Biochemist: A loop tryptophan, with several more tryptophans around it, marks this site on the glycosyltransferase subfamily 4-like N-terminal domain-containing protein from Candidatus Magasanikbacteria.

The target is: MKVCHINNLYPPYAVGGAERFVEETVKDGDVVITTRPWKGWGSWRPEKSVEDGVVIYRFWTPNVFSYTNLSQHGFLAKLLWHKIDIWNWWSGRIVRSILLQEKPDIVNTHNLMGIGFSIPKVIQKLGIKHVHTLHDVQLVEPSGVLPWNHEEDSFVQKAYSWIMKRRFCRPDEVVSLSKFLMEFYRKRRFFQHSEWVIRQLGNLAIRDAKKRITQLPNYQITKFLFVGSLATHKGLEVLMHAWEKLPKDFSVELHIVGDGVLRQEVEQWATNDRRVTAHGRLEREQVEQMYETCDVLVFPSVCIENRPTVILEALQHGLSIIASDTGGVRELLGGKINARLVKPGDVEELVKGMLALINADAVGV

The starting 76-residue minibinder is: MSDDDDDDDDDELDRLIDLVNIFANFFLIVVVVIIIFIKEVGKVDDDDGRKKQLEEMMAMLKELYKMFIEDVAEYA

Computed backbone of the complex, before any changes:
Amino acid sequence: MKVCHINNLYPPYAVGGAERFVEETVKDGDVVITTRPWKGWGSWRPEKSVEDGVVIYRFWTPNVFSYTNLSQHGFLAKLLWHKIDIWNWWSGRIVRSILLQEKPDIVNTHNLMGIGFSIPKVIQKLGIKHVHTLHDVQLVEPSGVLPWNHEEDSFVQKAYSWIMKRRFCRPDEVVSLSKFLMEFYRKRRFFQHSEWVIRQLGNLAIRDAKKRITQLPNYQITKFLFVGSLATHKGLEVLMHAWEKLPKDFSVELHIVGDGVLRQEVEQWATNDRRVTAHGRLEREQVEQMYETCDVLVFPSVCIENRPTVILEALQHGLSIIASDTGGVRELLGGKINARLVKPGDVEELVKGMLALINADAVGV
Amino acid sequence: MSDDDDDDDDDELDRLIDLVNIFANFFLIVVVVIIIFIKEVGKVDDDDGRKKQLEEMMAMLKELYKMFIEDVAEYA
Repeated sequence: MKVCHINNLYPPYAVGGAERFVEETVKDGDVVITTRPWKGWGSWRPEKSVEDGVVIYRFWTPNVFSYTNLSQHGFLAKLLWHKIDIWNWWSGRIVRSILLQEKPDIVNTHNLMGIGFSIPKVIQKLGIKHVHTLHDVQLVEPSGVLPWNHEEDSFVQKAYSWIMKRRFCRPDEVVSLSKFLMEFYRKRRFFQHSEWVIRQLGNLAIRDAKKRITQLPNYQITKFLFVGSLATHKGLEVLMHAWEKLPKDFSVELHIVGDGVLRQEVEQWATNDRRVTAHGRLEREQVEQMYETCDVLVFPSVCIENRPTVILEALQHGLSIIASDTGGVRELLGGKINARLVKPGDVEELVKGMLALINADAVGV
Repeated sequence: MSDDDDDDDDDELDRLIDLVNIFANFFLIVVVVIIIFIKEVGKVDDDDGRKKQLEEMMAMLKELYKMFIEDVAEYA
């Protein structure tokens, strides 16, 4: 069985949860279709390569500027970007040509923003089985970010949803990585004629939680870890407020890994507390080392989350987890002994969660 | 999947929306190609380099037009 995966990005370009999911899902003999940055006039033509037995096609799309830079532009430029993206017949024609050549049995589409929303119709017209995998709320909210307590869609979100429903035609199957995200889209009448499949955590190797031994009260430092975008929607400000409420005589450290709009604020804040280290953006192996050396992942997001990869990575390294109870996070952490869910944005609950883990170490009980 | 029962009115509306936007996006994509040309021309210092950039743009525009015509023909 030959599967073609289509995602807006693929390594080495911008590696997030969707790209990692695709990279972990592809098999020997599969095809990937994705974008690449402009590198001259030949960039719009597909470049074919083979990586680890997977055939990869990369091409540039005429979306004025890169998807990764979308948030950096003003309203009018974003409007043009989305207009081209929604009806990008150009990328549709390129994808059609690749599908006719490769003749896959299934096309699995992922995040199409930045590669084009004409692609589903191309797949349908070719009569190929279409599977769509949902990774976030982008089909309702283009930014991919909704508050954890979002109740009513705005008029613009409803209009965008109406457009997206029509652009996707009728996929044969829709895969959701969480029950939450499936319900989110079903309530909005997306994919009413498609078969829904929940792809659970699967057989990921999850370590037992790191042993908590309080033999002597000295030098058992509890190391808290944050990994992610340094942004308000990831709850970094909530974490900073909670951290300031911890007793200063506790043996604790906070390690912050990532980059984003709050980077300078975090770095300045860290200079005032020797227990806090702002590491900036780290390479993959350095992030792995942070997971190995730290004790507790703090995931204080205040936005809807689906299946956050940082929680999965922390579980694979045996970290205890304190996480906001938002979106699909409860499905990942329910029933785990060393996981604590807190109300998103609630500084007091976050403090209580951190103190509970410190008390196992600090008081020697 | 064959079919079924989406009404002809919905299919006709979808076809009309697509056709209008195919035409609109042709002009927008041409503008994007021209913007790229201006940026690429700004990177070269001589007339031979500028002529090469123009030839590359014209080749891309010819392919874009060919693909546009083929796409419109599929809606006929």

Structural biologist: That residue is target Trp89, and both binder helices lean against it. All structures and binding effects here are computed, not measured in a laboratory.

Biochemist: Binder Glu56 and Met57, in helix 2, rest against target Trp41. How does p.Glu56Trp with p.Met57Ile alter recognition?

Structural biologist: Predicted recognition worsens. Both new side chains still meet Trp41, but binder Val33 no longer does. Their altered shapes may disturb the fit around that ring. The starting design remains the running best.

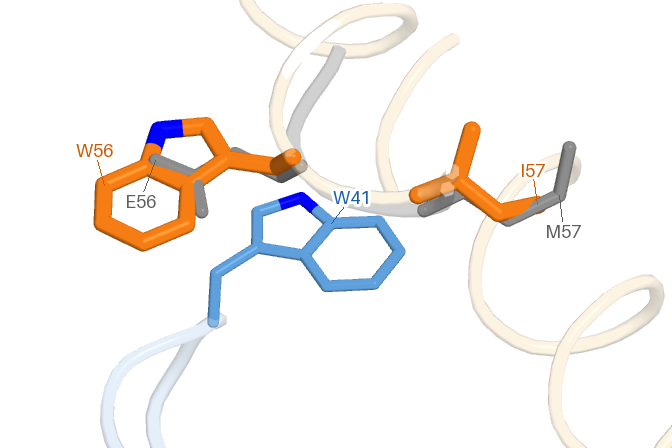
Substitutions p.Glu56Trp and p.Met57Ile beside target Trp41, with old side chains gray, new ones orange and target residues blue. Here and below, any dashes link polar atoms that lie close in one sampled model; a bond that most other predictions lack is treated as absent in the text.

Biochemist: I only have budget for improvements. Binder Asn21, in helix 1, hydrogen-bonds to target Lys83 and touches Trp87, while Glu74, in helix 2, pairs with target Arg93 and Lys125. Does p.Asn21Glu with p.Glu74Leu qualify?

Structural biologist: It doesn't; modelled binding goes down. Glu21 forms a salt bridge with Lys83, but Leu74 finds no lasting partner, and binder Ile22 and Asn25 lose hydrogen bonds to target Trp89 and Lys83, respectively. Those losses probably outweigh the new pairing.

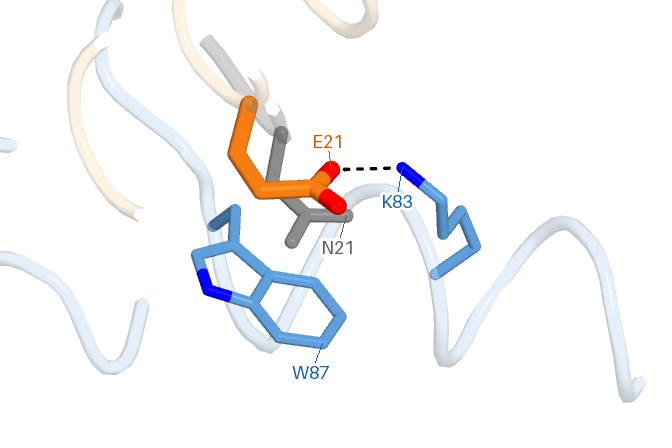
Substitution p.Asn21Glu with target Lys83 and Trp87.

Biochemist: Binder Ile17, in helix 1, lies against target Trp87. What affinity change is expected for p.Ile17Tyr, together with p.Glu56Arg beside target Trp41?

Structural biologist: A predicted decrease. Each keeps its tryptophan contact, but hydrogen bonds from binder Ile22 to target Trp89 and binder Asn25 to target Ile84 disappear, as does binder Glu74's bridge to Arg93. The larger side chains may shift the binder's seating.

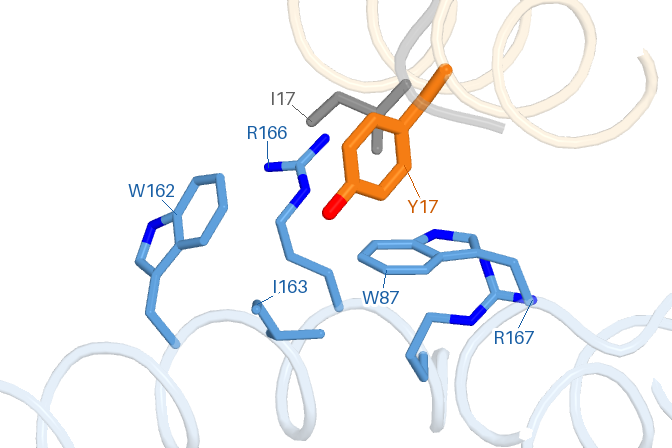
Substitution p.Ile17Tyr with target Trp87, Trp162, Ile163, Arg166 and Arg167.

Biochemist: In binder helix 1, Asp14 forms a salt bridge with target Arg166, and Ile29 touches target Pro62 and Trp89. Is p.Asp14Trp with p.Ile29Tyr a gain-of-affinity pair?

Structural biologist: Yes, computed affinity improves, making this the running best. Trp14 lies against target Trp162, Ile163 and Arg166. Tyr29 keeps the old contacts, reaches target Ile84 and Trp90, and hydrogen-bonds to Asn88. Burying more nonpolar surface plausibly helps, though neither substitution can take the credit alone.

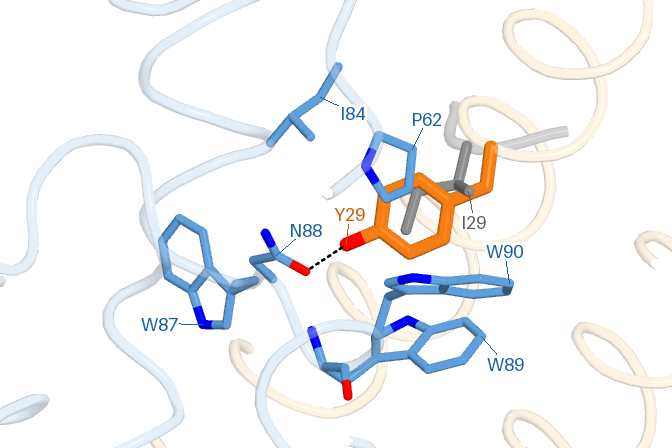
Substitution p.Ile29Tyr among target Pro62, Ile84, Asn88, Trp89 and Trp90.

Biochemist: Binder Met60, in helix 2, sits among target Trp41, Trp44, Trp60 and Trp90. How does recognition respond to p.Met60Phe plus p.Tyr29Ile, which reverts that tyrosine?

Structural biologist: Predicted recognition is essentially unchanged. Phe60 meets the same tryptophans, while Ile29 gives up target Ile84, Asn88 and Trp90. Either the tyrosine is dispensable or the phenylalanine compensates. The running best keeps Tyr29 and Met60.

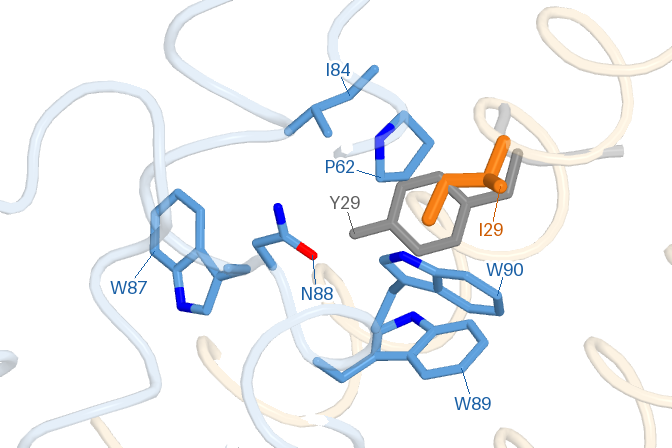
Substitution p.Tyr29Ile among target Pro62, Ile84, Asn88, Trp89 and Trp90.

Biochemist: Binder Ile22, in helix 1, touches target Trp89 and hydrogen-bonds to it through the backbone. Does p.Ile22Val, with p.Tyr29Gln beside target Asn88, merit my budget?

Structural biologist: It doesn't; expected binding is flat, so neither is kept. Val22 touches target Trp87 and Trp89 without that bond. Gln29 hydrogen-bonds to Asn88 and the target backbone at Pro62, Trp89 and Trp90, which may make up for the missing ring.

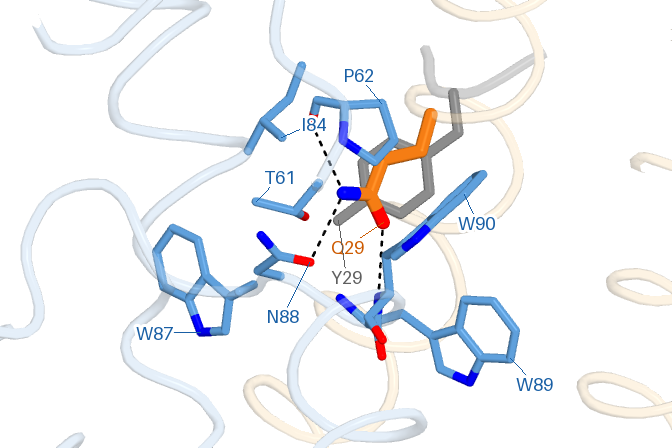
Substitution p.Tyr29Gln among target Pro62, Ile84, Asn88, Trp89 and Trp90.

Biochemist: In binder helix 2, Ile69 has no stable target contact, while Asp71 touches target Trp89 and forms a salt bridge with Arg93. What is the expected affinity change for p.Ile69Lys with p.Asp71Thr?

Structural biologist: A predicted increase, and both join the running best. Thr71 keeps Trp89 but loses Arg93, and Lys69 makes no lasting contact, so the contacts don't explain the gain. Lysine might simply suit an exposed position better.

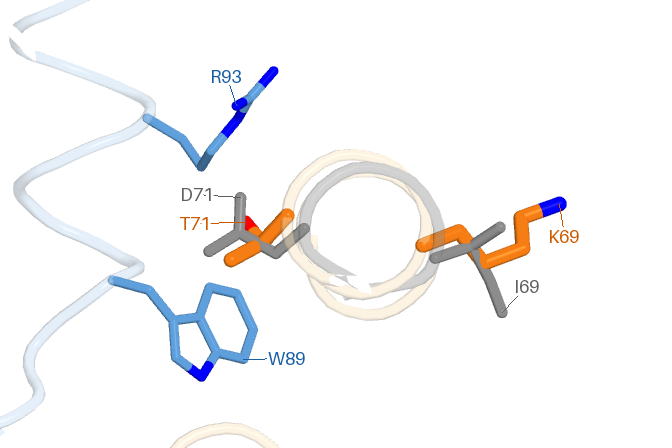
Substitutions p.Asp71Thr and p.Ile69Lys with target Trp89 and Arg93.

Biochemist: Binder Ile36, in helix 1, meets target Trp38, Trp41 and Trp60; Phe68, in helix 2, meets target Trp89. Does p.Ile36Glu with p.Phe68Tyr gain affinity?

Structural biologist: No, modelled affinity is about the same. Glu36 loses Trp41, which binder Val33 picks up, and Tyr68 stays on Trp89. Glutamate's methylene groups may supply enough packing against the other rings.

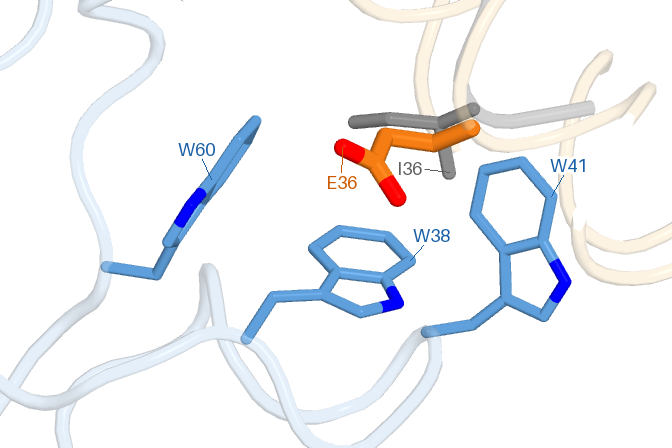
Substitution p.Ile36Glu with target Trp38, Trp41 and Trp60.

Biochemist: Starting again from binder Ile36 in that cluster and Glu56 on target Trp41, how does p.Ile36Met with p.Glu56Trp alter recognition?

Structural biologist: Computed recognition holds steady. Met36 touches target Trp38 and Trp60, and Trp56 touches Trp41. Since Trp56 is tolerated here, p.Met57Ile becomes the likelier cause of the earlier decline, although the surrounding sequence differs.

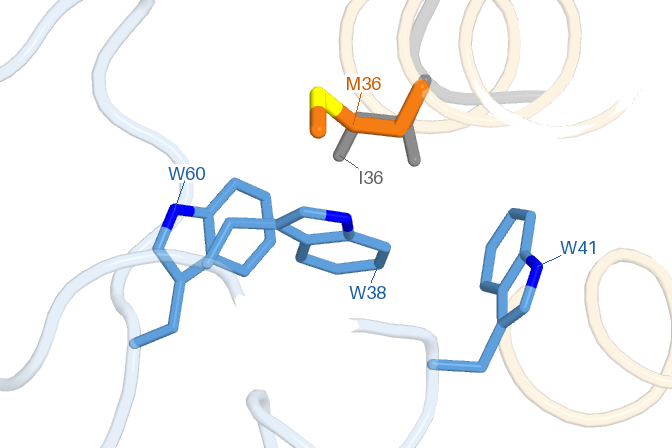
Substitution p.Ile36Met with target Trp38, Trp41 and Trp60.

Biochemist: Binder Asp4, in the N-terminal loop, grazes target Gln192, and Ala24, in helix 1, just brushes target Lys83. Does p.Asp4Tyr with p.Ala24Gly qualify for funding?

Structural biologist: It doesn't; predicted binding is flat. Tyr4 settles on nothing, and Gly24 remains at the edge of Lys83. Both positions seem too peripheral to matter much.

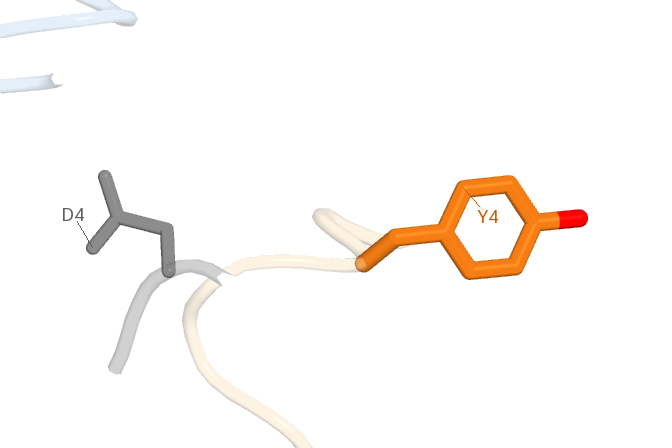
Substitution p.Asp4Tyr, with the old binder overlaid on the new pose and no target residue near enough to draw.

Biochemist: Binder Ile22 and Phe68 both lean on target Trp89. What affinity change should I expect from p.Ile22Val with p.Phe68Trp?

Structural biologist: None to speak of is predicted. Both still contact Trp89, and this time Val22 keeps the backbone hydrogen bond. That ring apparently accepts hydrophobic neighbours of various sizes.

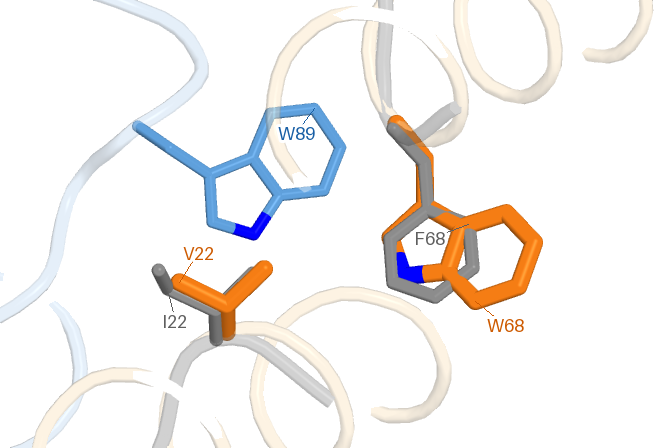
Substitutions p.Ile22Val and p.Phe68Trp beside target Trp89.

Biochemist: Binder Met1 and Asp6, in the N-terminal loop, have no persistent target partners. Is p.Met1Glu with p.Asp6Gln a gain-of-affinity variant?

Structural biologist: No, computed affinity is effectively unchanged. Neither replacement engages the target, which probably explains why moving the charge matters so little.

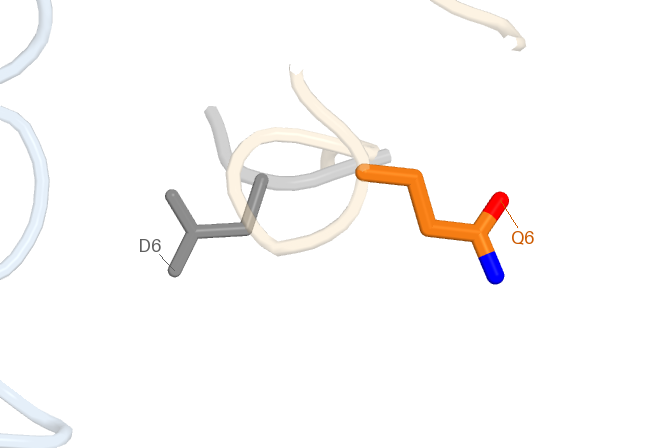
Substitution p.Asp6Gln, with the old binder overlaid on the new pose and no target residue within drawing range.

Biochemist: In binder helix 1, Asp18 hydrogen-bonds to target Trp87 and pairs with Arg167, while Ile36 contacts target Trp38, Trp41 and Trp60. What does p.Asp18Arg with p.Ile36Pro do to recognition?

Structural biologist: Modelled recognition worsens. Arg18 still touches Trp87 but loses those polar bonds and brings positive charge near target Lys121 and Arg167. Pro36 loses Trp60, and binder Glu40 lets go of Trp38 and Trp41. Charge repulsion and a proline-distorted helix are both plausible causes.

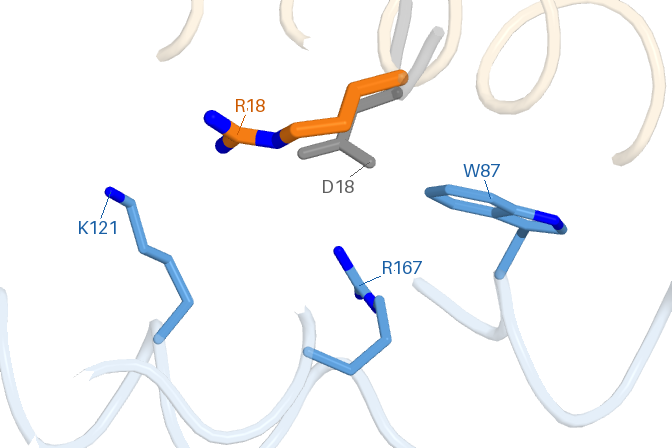
Substitution p.Asp18Arg with target Trp87, Lys121 and Arg167.

Biochemist: Binder Glu63, in helix 2, rests on target Trp44, while binder Met1 has no regular partner. Is p.Met1Leu with p.Glu63Ile worth paying for?

Structural biologist: No, expected binding stays level. Leu1 remains unengaged, and Ile63 touches the same tryptophan, suggesting that extra hydrophobicity buys little there.

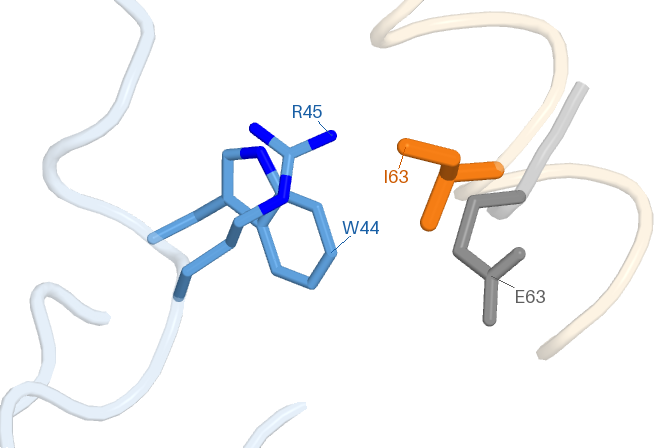
Substitution p.Glu63Ile with target Trp44 and Arg45.

Biochemist: Binder Asp5 also lacks a settled contact. What is the expected change for p.Asp5Glu in the loop, with p.Glu63Met beside target Trp44?

Structural biologist: Hardly any in predicted affinity. Glu5 finds no partner, and Met63 lies against Trp44. Glutamate, isoleucine and methionine seem to offer that ring similarly useful surfaces.

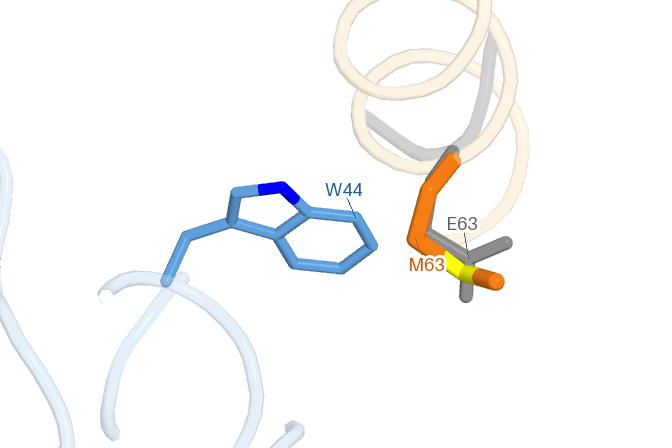
Substitution p.Glu63Met beside target Trp44.

Biochemist: Which design comes out best overall?

Structural biologist: The one carrying p.Asp14Trp, p.Ile29Tyr, p.Ile69Lys and p.Asp71Thr. It is predicted to bind far better than the start, with a confidently modelled interface.

Its sequence is: MSDDDDDDDDDELWRLIDLVNIFANFFLYVVVVIIIFIKEVGKVDDDDGRKKQLEEMMAMLKELYKMFKETVAEYA

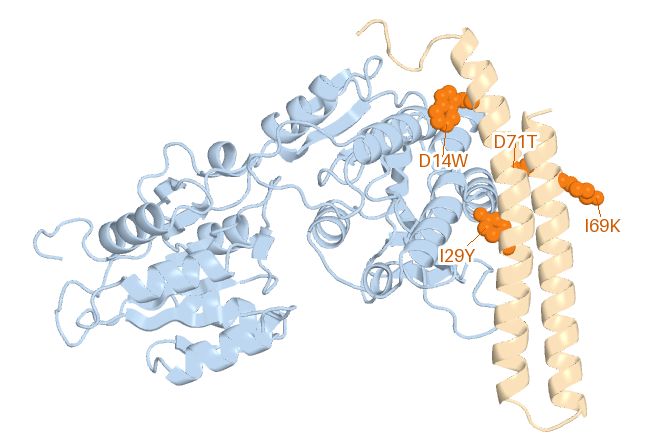
The whole final complex, with the target pale blue, the binder pale orange and side chains that differ from the start as orange spheres.

Biochemist: So what does this target want from a binder?

Structural biologist: The predictions favor hydrophobic cover for its tryptophans. Binder Ile22, Phe26, Leu64 and Phe68 surround target Trp89, while binder Ile36, Phe37, Met57 and Met60 gather around target Trp41. They also favor binder Trp14 against target Trp162 and Ile163, together with Tyr29, although variants with isoleucine or glutamine at 29 do about as well. Binder Lys69 and Thr71 are favored as a pair, for unclear reasons.

Around that core, the favored design offers acids to the target's basic residues, with binder Asp18 facing Arg167 and binder Glu70 and Glu74 facing Arg93. Binder Asn21 and Asn25 supply hydrogen bonds around target Lys83.

The tested substitutions in the binder's N-terminal loop and at positions 63 and 68 bring no predicted gain. The warnings all come from paired substitutions, so they are tentative: avoid positive charge at binder position 18, proline within helix 1, extra bulk at 17, a beta-branched residue at 57, and changes that sacrifice the polar contacts of Asn25 or Glu74.